Mutational analysis of a nanobody designed against a RelE/StbE family toxin

The starting design was a nanobody (VHH) of 117 residues, set against a type II toxin-antitoxin mRNA interferase of the RelE/StbE family from Desulfuromonadia, possibly a single domain of that protein. Every structure and binding outcome reported here came from a computer model, and none was measured experimentally.

Target sequence: MSFRIIWHKGALNDLKQLDKPVRGRIFEKVETYLSQNPASIGKPLKENLAGMFRYRYGDYRVIYVLDLTDQTMTILEVGHRRAVYRR

Starting nanobody: QVQLQESGGGLVQPGGSLRLSCAASGSTISNRVVGWYRQAPGKQREPVAISLDASDTRYAEPVKGRFTISRDNAQNKVYLQMNSLKPEDTAVYYCWLYLRGRGTLSWGQGTQVTVSS

Predicted complex (target, then binder):
Amino acid sequence: MSFRIIWHKGALNDLKQLDKPVRGRIFEKVETYLSQNPASIGKPLKENLAGMFRYRYGDYRVIYVLDLTDQTMTILEVGHRRAVYRR
Amino acid sequence: QVQLQESGGGLVQPGGSLRLSCAASGSTISNRVVGWYRQAPGKQREPVAISLDASDTRYAEPVKGRFTISRDNAQNKVYLQMNSLKPEDTAVYYCWLYLRGRGTLSWGQGTQVTVSS
Repeated sequence: MSFRIIWHKGALNDLKQLDKPVRGRIFEKVETYLSQNPASIGKPLKENLAGMFRYRYGDYRVIYVLDLTDQTMTILEVGHRRAVYRR
Repeated sequence: QVQLQESGGGLVQPGGSLRLSCAASGSTISNRVVGWYRQAPGKQREPVAISLDASDTRYAEPVKGRFTISRDNAQNKVYLQMNSLKPEDTAVYYCWLYLRGRGTLSWGQGTQVTVSS
């Protein structure tokens, strides 16, 4: 079940700072893969307190918020992974 | 270090109103994603409201039309105006702040709201 994607201004600005091939791959992965099952594919931020999730793509992470009623996914941040994904 | 302190909870009759405050220190709330969640006894935590920026606010279905999130950047505070309160709104209410770059939330200790005759 595909979610409608909204790219928040901050996330669009983040994409512009990436190398063009990386930006393209992340954009495509979000639009065609993550959006299909974003609650299952991503991981909730601690305790899922705000409906916020993270999705990891290589050395990058995508932070987004879901609205399950409207089936929308708003991308808030795309960033280089700063810390190791835990184990 | 970012600290959040909620206040303004209390006992109120059904149909009444309360305004919750959340005072932030150690970081500005300007240009940050902020919000509220709540937890009733024996239930899982649930989102209430989120402010993505000054012009983009969103609400959980049970509170749409009754609750309003707002902020005062000058005083570094977040508010939740709660109108037409119902017994099912009884919960501890927590504010939170998204820490961009760190990919995590900071949240407070909560304030109790009780809606009962």

Residues are numbered sequentially along each chain, without an antibody numbering scheme. The nanobody's CDR2 lay against the target's strands and the H8 loop, while CDR3 reached target D14, M52, I63 and E77. Framework residues Y37, R45 and W107 rested on L49 in a target loop. Each round mutated the best design so far, called the incumbent, and was judged against it.

1. L52P/D53N/Y98V ranked far lower and was discarded. In CDR2, L52 had lain against target H8 and L76, and D53 had hydrogen-bonded to H8. In CDR3, Y98 had contacted target L45, M52 and I63 and hydrogen-bonded to E77. The mutant could not be placed reliably. Proline restricts the backbone and valine lacks tyrosine's reach and hydroxyl, but their effects could not be separated.

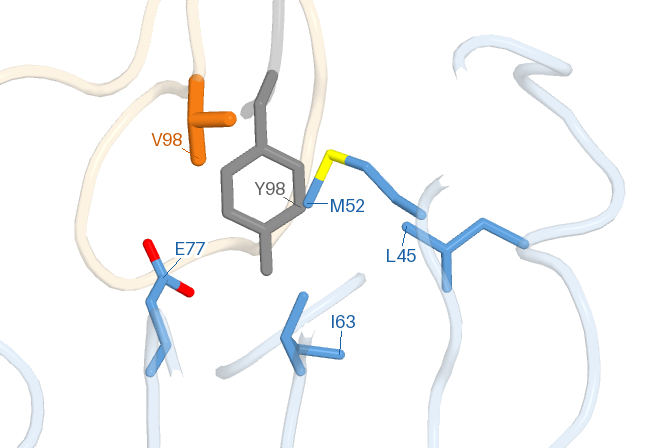
Y98V with target L45, M52, I63 and E77, with the old side chain in gray, the new one in orange and target residues in blue. The close-ups each come from a single predicted structure, whose polar contacts are dashed; the discussion ignores those that don't recur across predictions.

2. W96M, in CDR3, left predicted affinity essentially unchanged and was not kept. Tryptophan had covered target A50 and M52, whereas methionine only grazed M52. A new hydrogen bond from nanobody Y37 to the A50 backbone may have compensated.

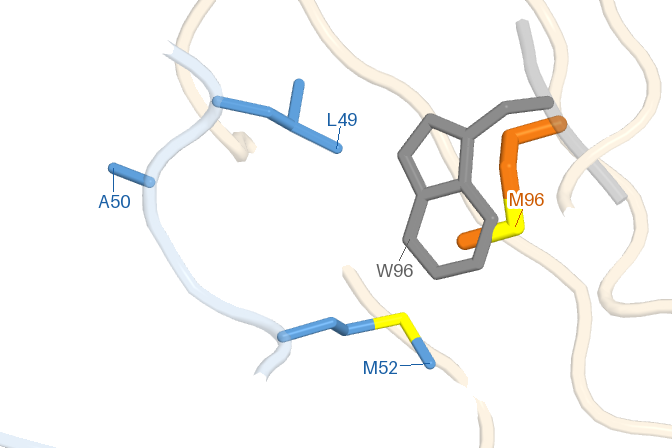
W96M beside target L49, A50 and M52.

3. T57A/Y98A/R102G was predicted to bind worse and was dropped. Position 57, in CDR2, made no lasting contact in either form, and CDR3 position 102 touched the target only lightly. Alanine at 98 lost all the tyrosine's contacts, making it the likeliest cause. The pose shifted, and nanobody R100 gained a salt bridge to target E77.

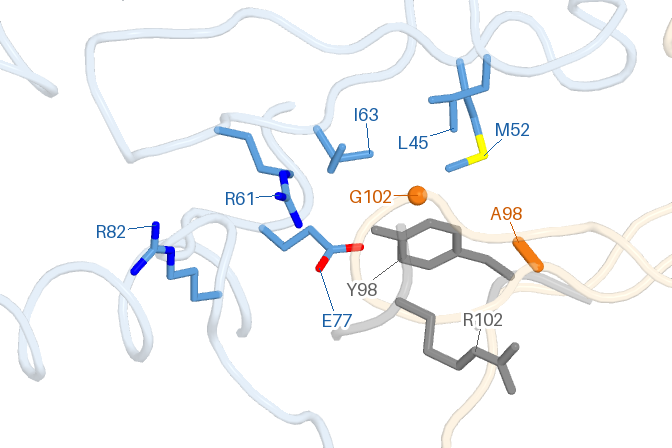
Y98A and R102G with target L45, M52, R61, I63, E77 and R82.

4. D53T/R58M/Y98K was computed to be strongly unfavorable. It replaced the residues that hydrogen-bonded to target H8, T74 and E77, respectively, and no dependable pose emerged. Lysine probably suited the nonpolar patch around target M52 and I63 poorly, although the CDR2 mutations may have contributed.

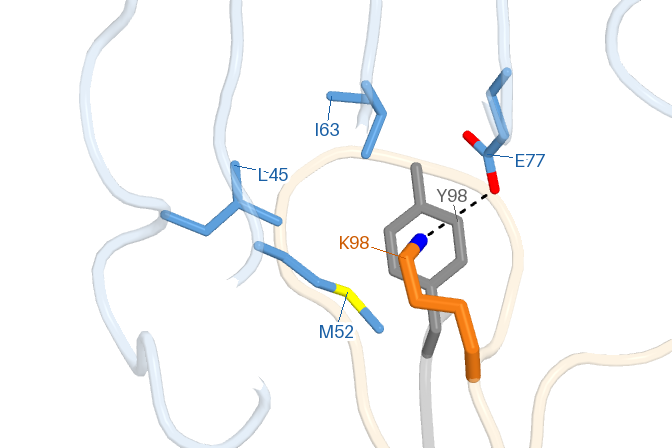
Y98K among target L45, M52, I63 and E77.

5. With R100I/G103V/L105M, all in CDR3, predicted affinity fell sharply and the binding mode became uncertain. R100 had formed a salt bridge with target D14 and a hydrogen bond to the G10 backbone, neither possible for an isoleucine side chain. G103 and L105 had only brushed the target, so suspicion fell on the lost arginine, without proof.

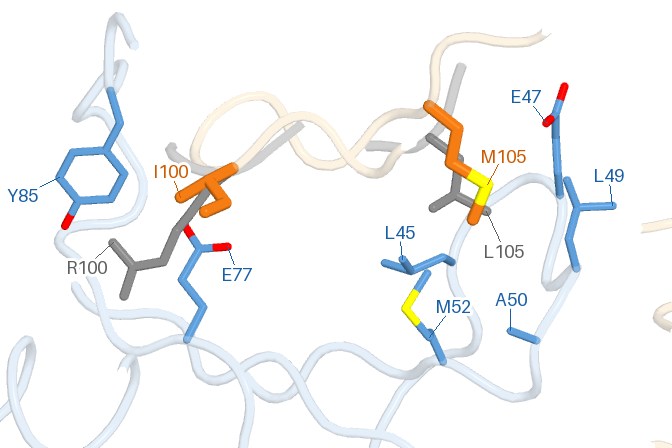
R100I and L105M with target L45, E47, L49, A50, M52, E77 and Y85.

6. Y98A alone ranked far lower, with no reliable pose. This isolated the tyrosine's importance: its ring apparently filled the space among target L45, M52 and I63 while its hydroxyl reached E77, and a methyl group could do neither. Why the same mutation had cost less in round 3 was unclear.

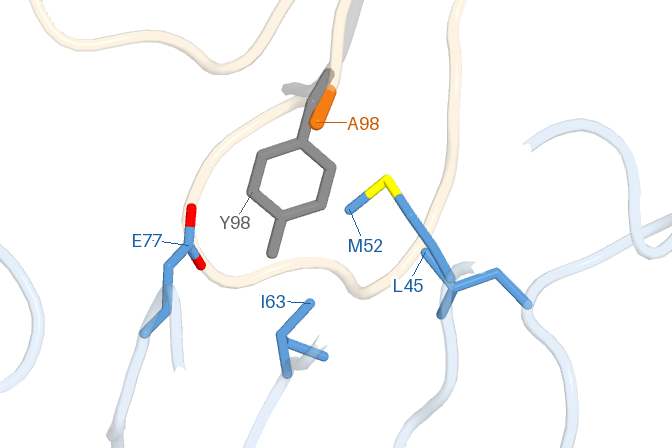
Y98A facing target L45, M52, I63 and E77.

7. R58S, in CDR2, was predicted to destabilize the complex. Serine found a hydrogen bond to target D67 but gave up arginine's packing and hydrogen bond with T74. Nanobody L52 also left target L76, and D53 lost its bond to H8, suggesting that a large side chain at 58 helped seat CDR2.

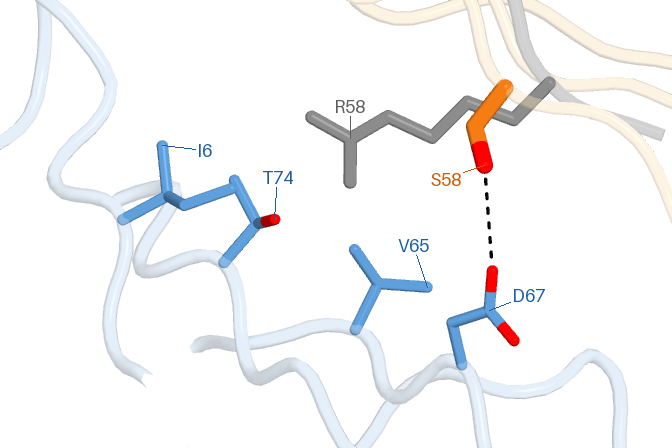
R58S near target I6, V65, D67 and T74.

8. L105N was predicted to bind worse, so the starting design remained the incumbent. Leucine had made only glancing contact with target L45, A50 and M52, yet the asparagine mutant had no dependable pose. Such light contacts did not explain the loss.

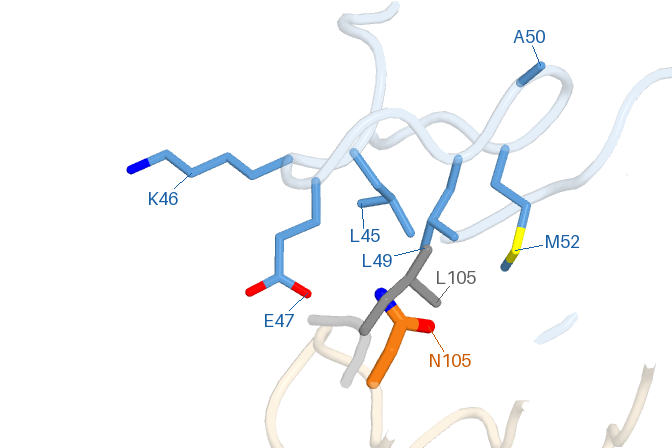
L105N alongside target L45, K46, E47, L49, A50 and M52.

9. G103M ranked higher and became the incumbent. Glycine had scarcely reached target L45 and R61, whereas methionine packed against R61, I63, E77 and G79. Its flexible, nonpolar chain plausibly filled vacant space over the target's strands, outweighing several lost contacts, including the backbone hydrogen bond from nanobody G101 to target R61.

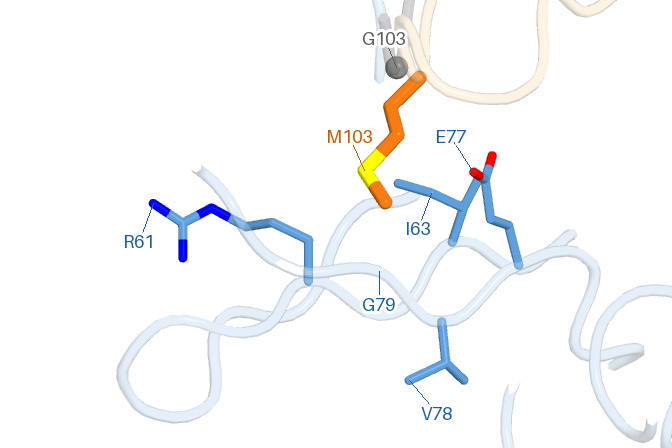
G103M with target R61, I63, E77, V78 and G79.

10. Predicted affinity rose with D53Q/A54G/R102S, and all three mutations were carried forward. D53 had by now only skimmed target H8, while the longer glutamine packed against it and hydrogen-bonded to the K9 backbone. Position 54 stayed clear of the target, and S102 just reached target V84. Nanobody R58 traded its hydrogen bond to target T74 for a salt bridge with D67. Glutamine offered the most direct explanation but was not tested alone.

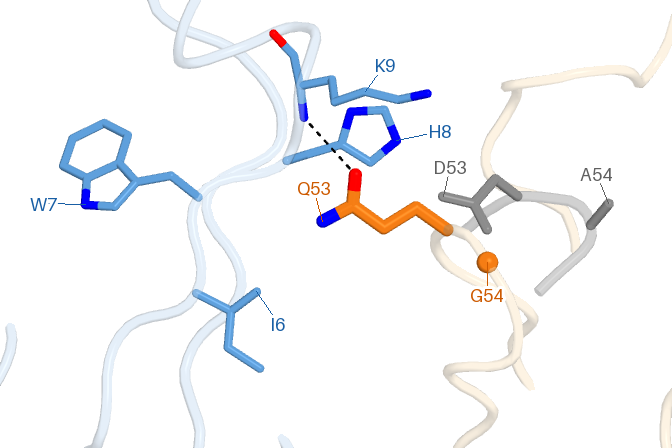
D53Q and A54G beside target I6, W7, H8 and K9.

11. T57A ranked level with the incumbent and was not adopted. Neither threonine nor alanine made steady contact, consistent with a CDR2 position that contributed little to the interface.

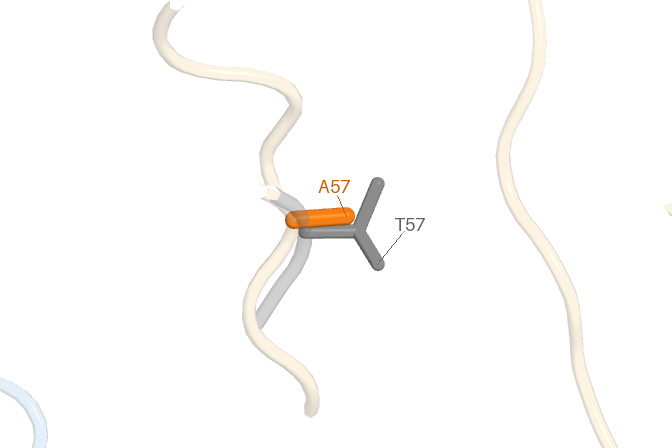
T57A, with no target residue near enough to be drawn.

12. Q53D/S102L/M103G ranked far lower and was rejected. Aspartate lost glutamine's hold on target H8 and the K9 backbone, leucine found no steady partner, and glycine surrendered methionine's packing on the strands. Nanobody R58 also lost salt bridges to target D67 and D70. Two earlier mutations were reversed together, so their shares in the decline remained unknown.

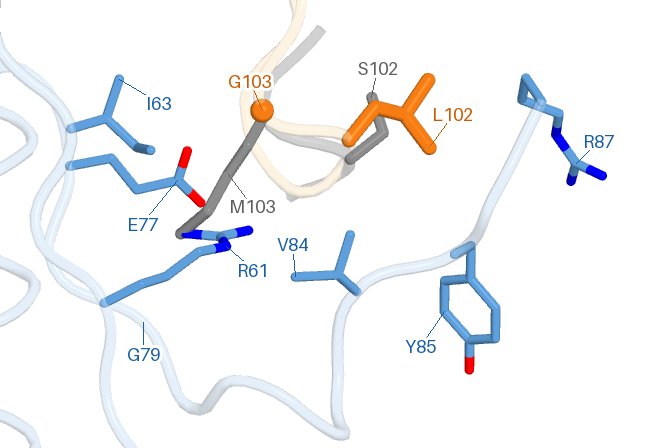
M103G and S102L with target R61, I63, E77, G79, V84, Y85 and R87.

13. L105S was predicted to stabilize the complex and was retained. Leucine had rested on target M52, whereas serine packed against N48 and hydrogen-bonded to its backbone. Nanobody Y37 gained a bond to the target's A50 backbone, while nanobody R45 and I50 left target L49 and V65, respectively. The small hydroxyl side chain seemingly allowed a better fit against this loop.

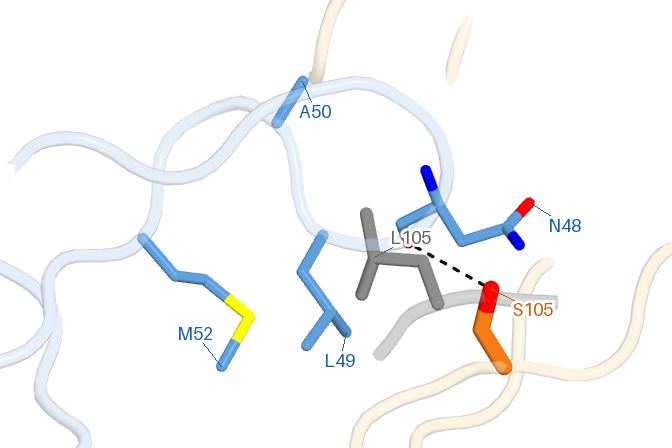
L105S against target N48, L49, A50 and M52.

14. M103G, now alone, was computed to be about neutral, and methionine stayed. Its packing on target R61 and I63 gave way to faint contact with L49 and R61. The benefit seen in round 9 thus appeared to depend on context, perhaps because S105 now helped to hold CDR3.

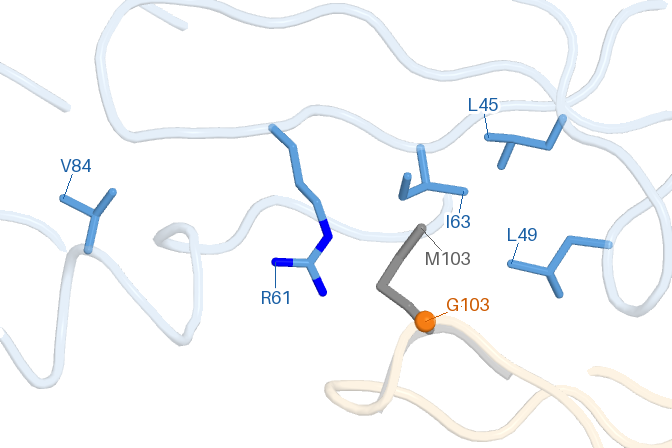
M103G with target L45, L49, R61, I63 and V84.

15. R58F was predicted to bind better and entered the incumbent. Arginine had packed on target D67 and hydrogen-bonded to T72 and T74. Phenylalanine instead lay on V65 and L66, while nanobody V33 and L52 regained target L76 and D56 met I6. Together with round 7, this suggested that the site rewarded bulk, and that covering nonpolar strand surface was worth more than arginine's polar bonds.

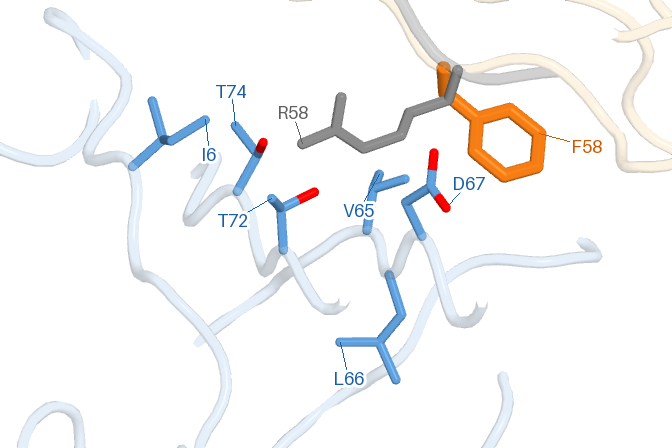
R58F with target I6, V65, L66, D67, T72 and T74.

16. S105N was predicted to destabilize the complex severely and was discarded. Asparagine kept serine's packing and backbone hydrogen bond with target N48, so the local contacts did not account for the result. However, the contacts with target L76 and I6 gained in round 15 disappeared. The larger amide may have displaced the nanobody, and asparagine had also fared poorly in round 8.

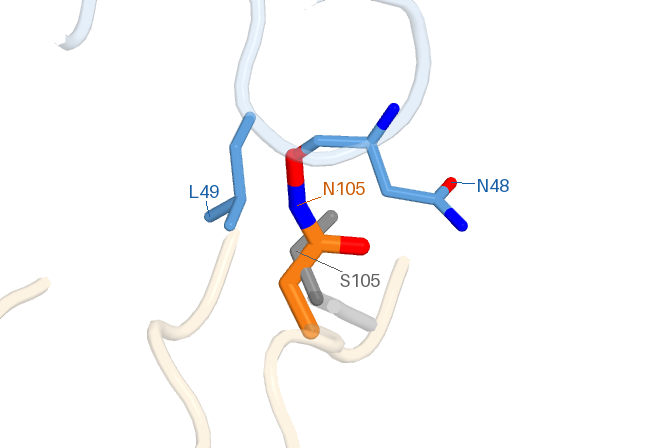
S105N next to target N48 and L49.

17. L52R/F58D/R100K ranked far lower and yielded no trustworthy pose. It placed charges where L52 had covered target T74 and L76 and where F58 had covered V65 and L66, the latter near acidic D67. Lysine preserved the charge at 100 but lacked the guanidinium group suited to bridging target D14 and the G10 and L76 backbones. Any of these could have been costly.

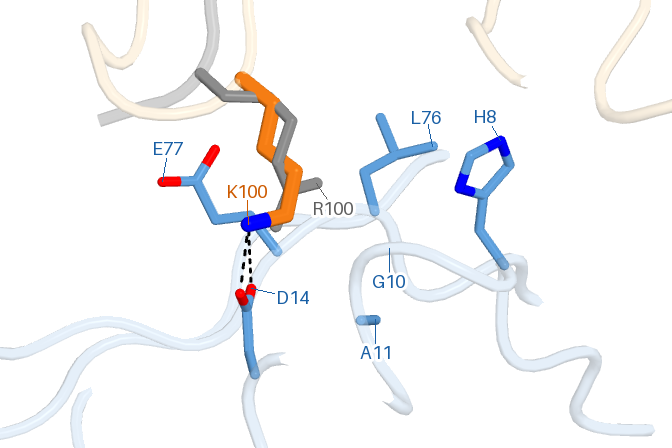
R100K with target H8, G10, A11, D14, L76 and E77.

18. Y98D/G101L/S105Y was computed to be highly unfavorable, and the nanobody's position could not be resolved. Aspartate replaced a ring hydrogen-bonded to target E77 with a like charge. Leucine added bulk where G101 had bonded to E77 through its backbone, and tyrosine may have crowded target N48, where serine had fitted. The individual contributions were again inseparable.

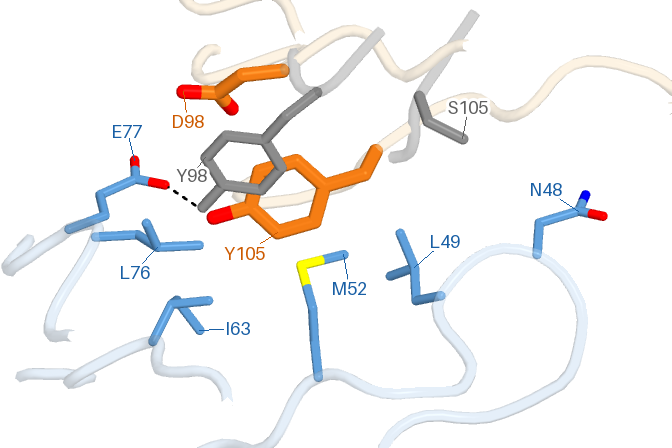
Y98D and S105Y with target N48, L49, M52, I63, L76 and E77.

19. Predicted affinity fell with D56Y, in CDR2, which was not kept. Tyrosine maintained contact with target I6 but lost aspartate's hydrogen bond to T74. Nanobody L52 and Y98 also slipped from target L76 and M52, respectively, suggesting that the ring disturbed the wider fit.

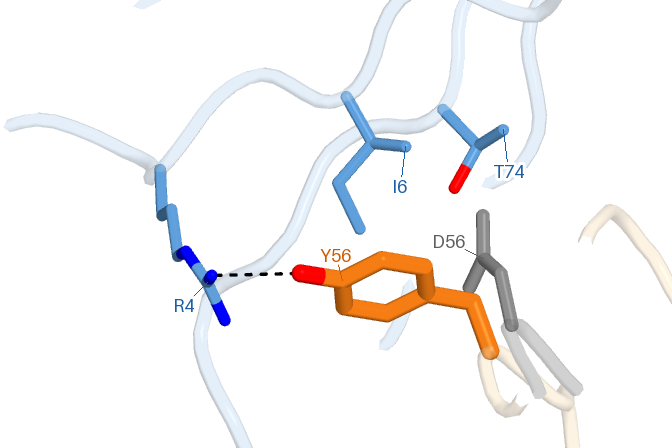
D56Y near target R4, I6 and T74.

The best design was the incumbent from round 15, carrying D53Q/A54G/R58F/R102S/G103M/L105S. It ranked far higher than the starting design, and its interface was modelled with confidence.

Final nanobody: QVQLQESGGGLVQPGGSLRLSCAASGSTISNRVVGWYRQAPGKQREPVAISLQGSDTFYAEPVKGRFTISRDNAQNKVYLQMNSLKPEDTAVYYCWLYLRGSMTSSWGQGTQVTVSS

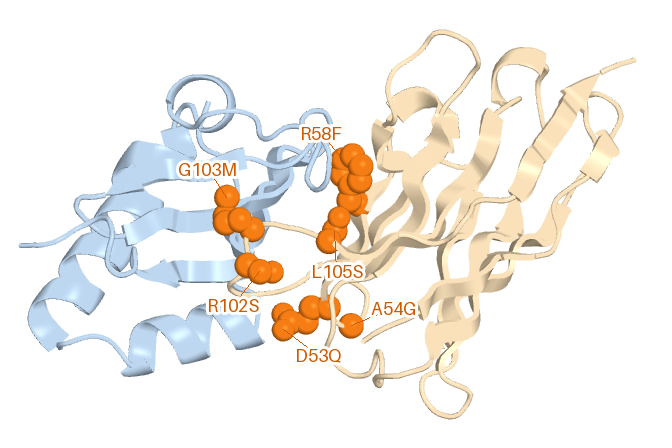
The final complex, with the target in pale blue, the nanobody in pale orange and side chains that differ from the start as orange spheres.

In CDR3, the predictions favored tyrosine at 98, packed by target M52 and hydrogen-bonded to E77, and a small hydroxyl side chain at 105 against the N48 backbone. R100 at target D14 and G101 at E77 appeared worth preserving, although both were altered only in combinations. Methionine at 103, over target R61 and I63, helped in one background and was dispensable in another, while positions 57 and 96 tolerated the replacements tried.

In CDR2, the predictions favored an aromatic ring at 58 over target V65 and L66, and aspartate at 56 bonded to T74. Less directly, they supported leucine at 52 against target L76 and glutamine at 53 beside H8 and K9. They argued against removing the ring at 98, serine at 58, asparagine at 105 and tyrosine at 56, and more tentatively against placing charges on the target's nonpolar strand surface.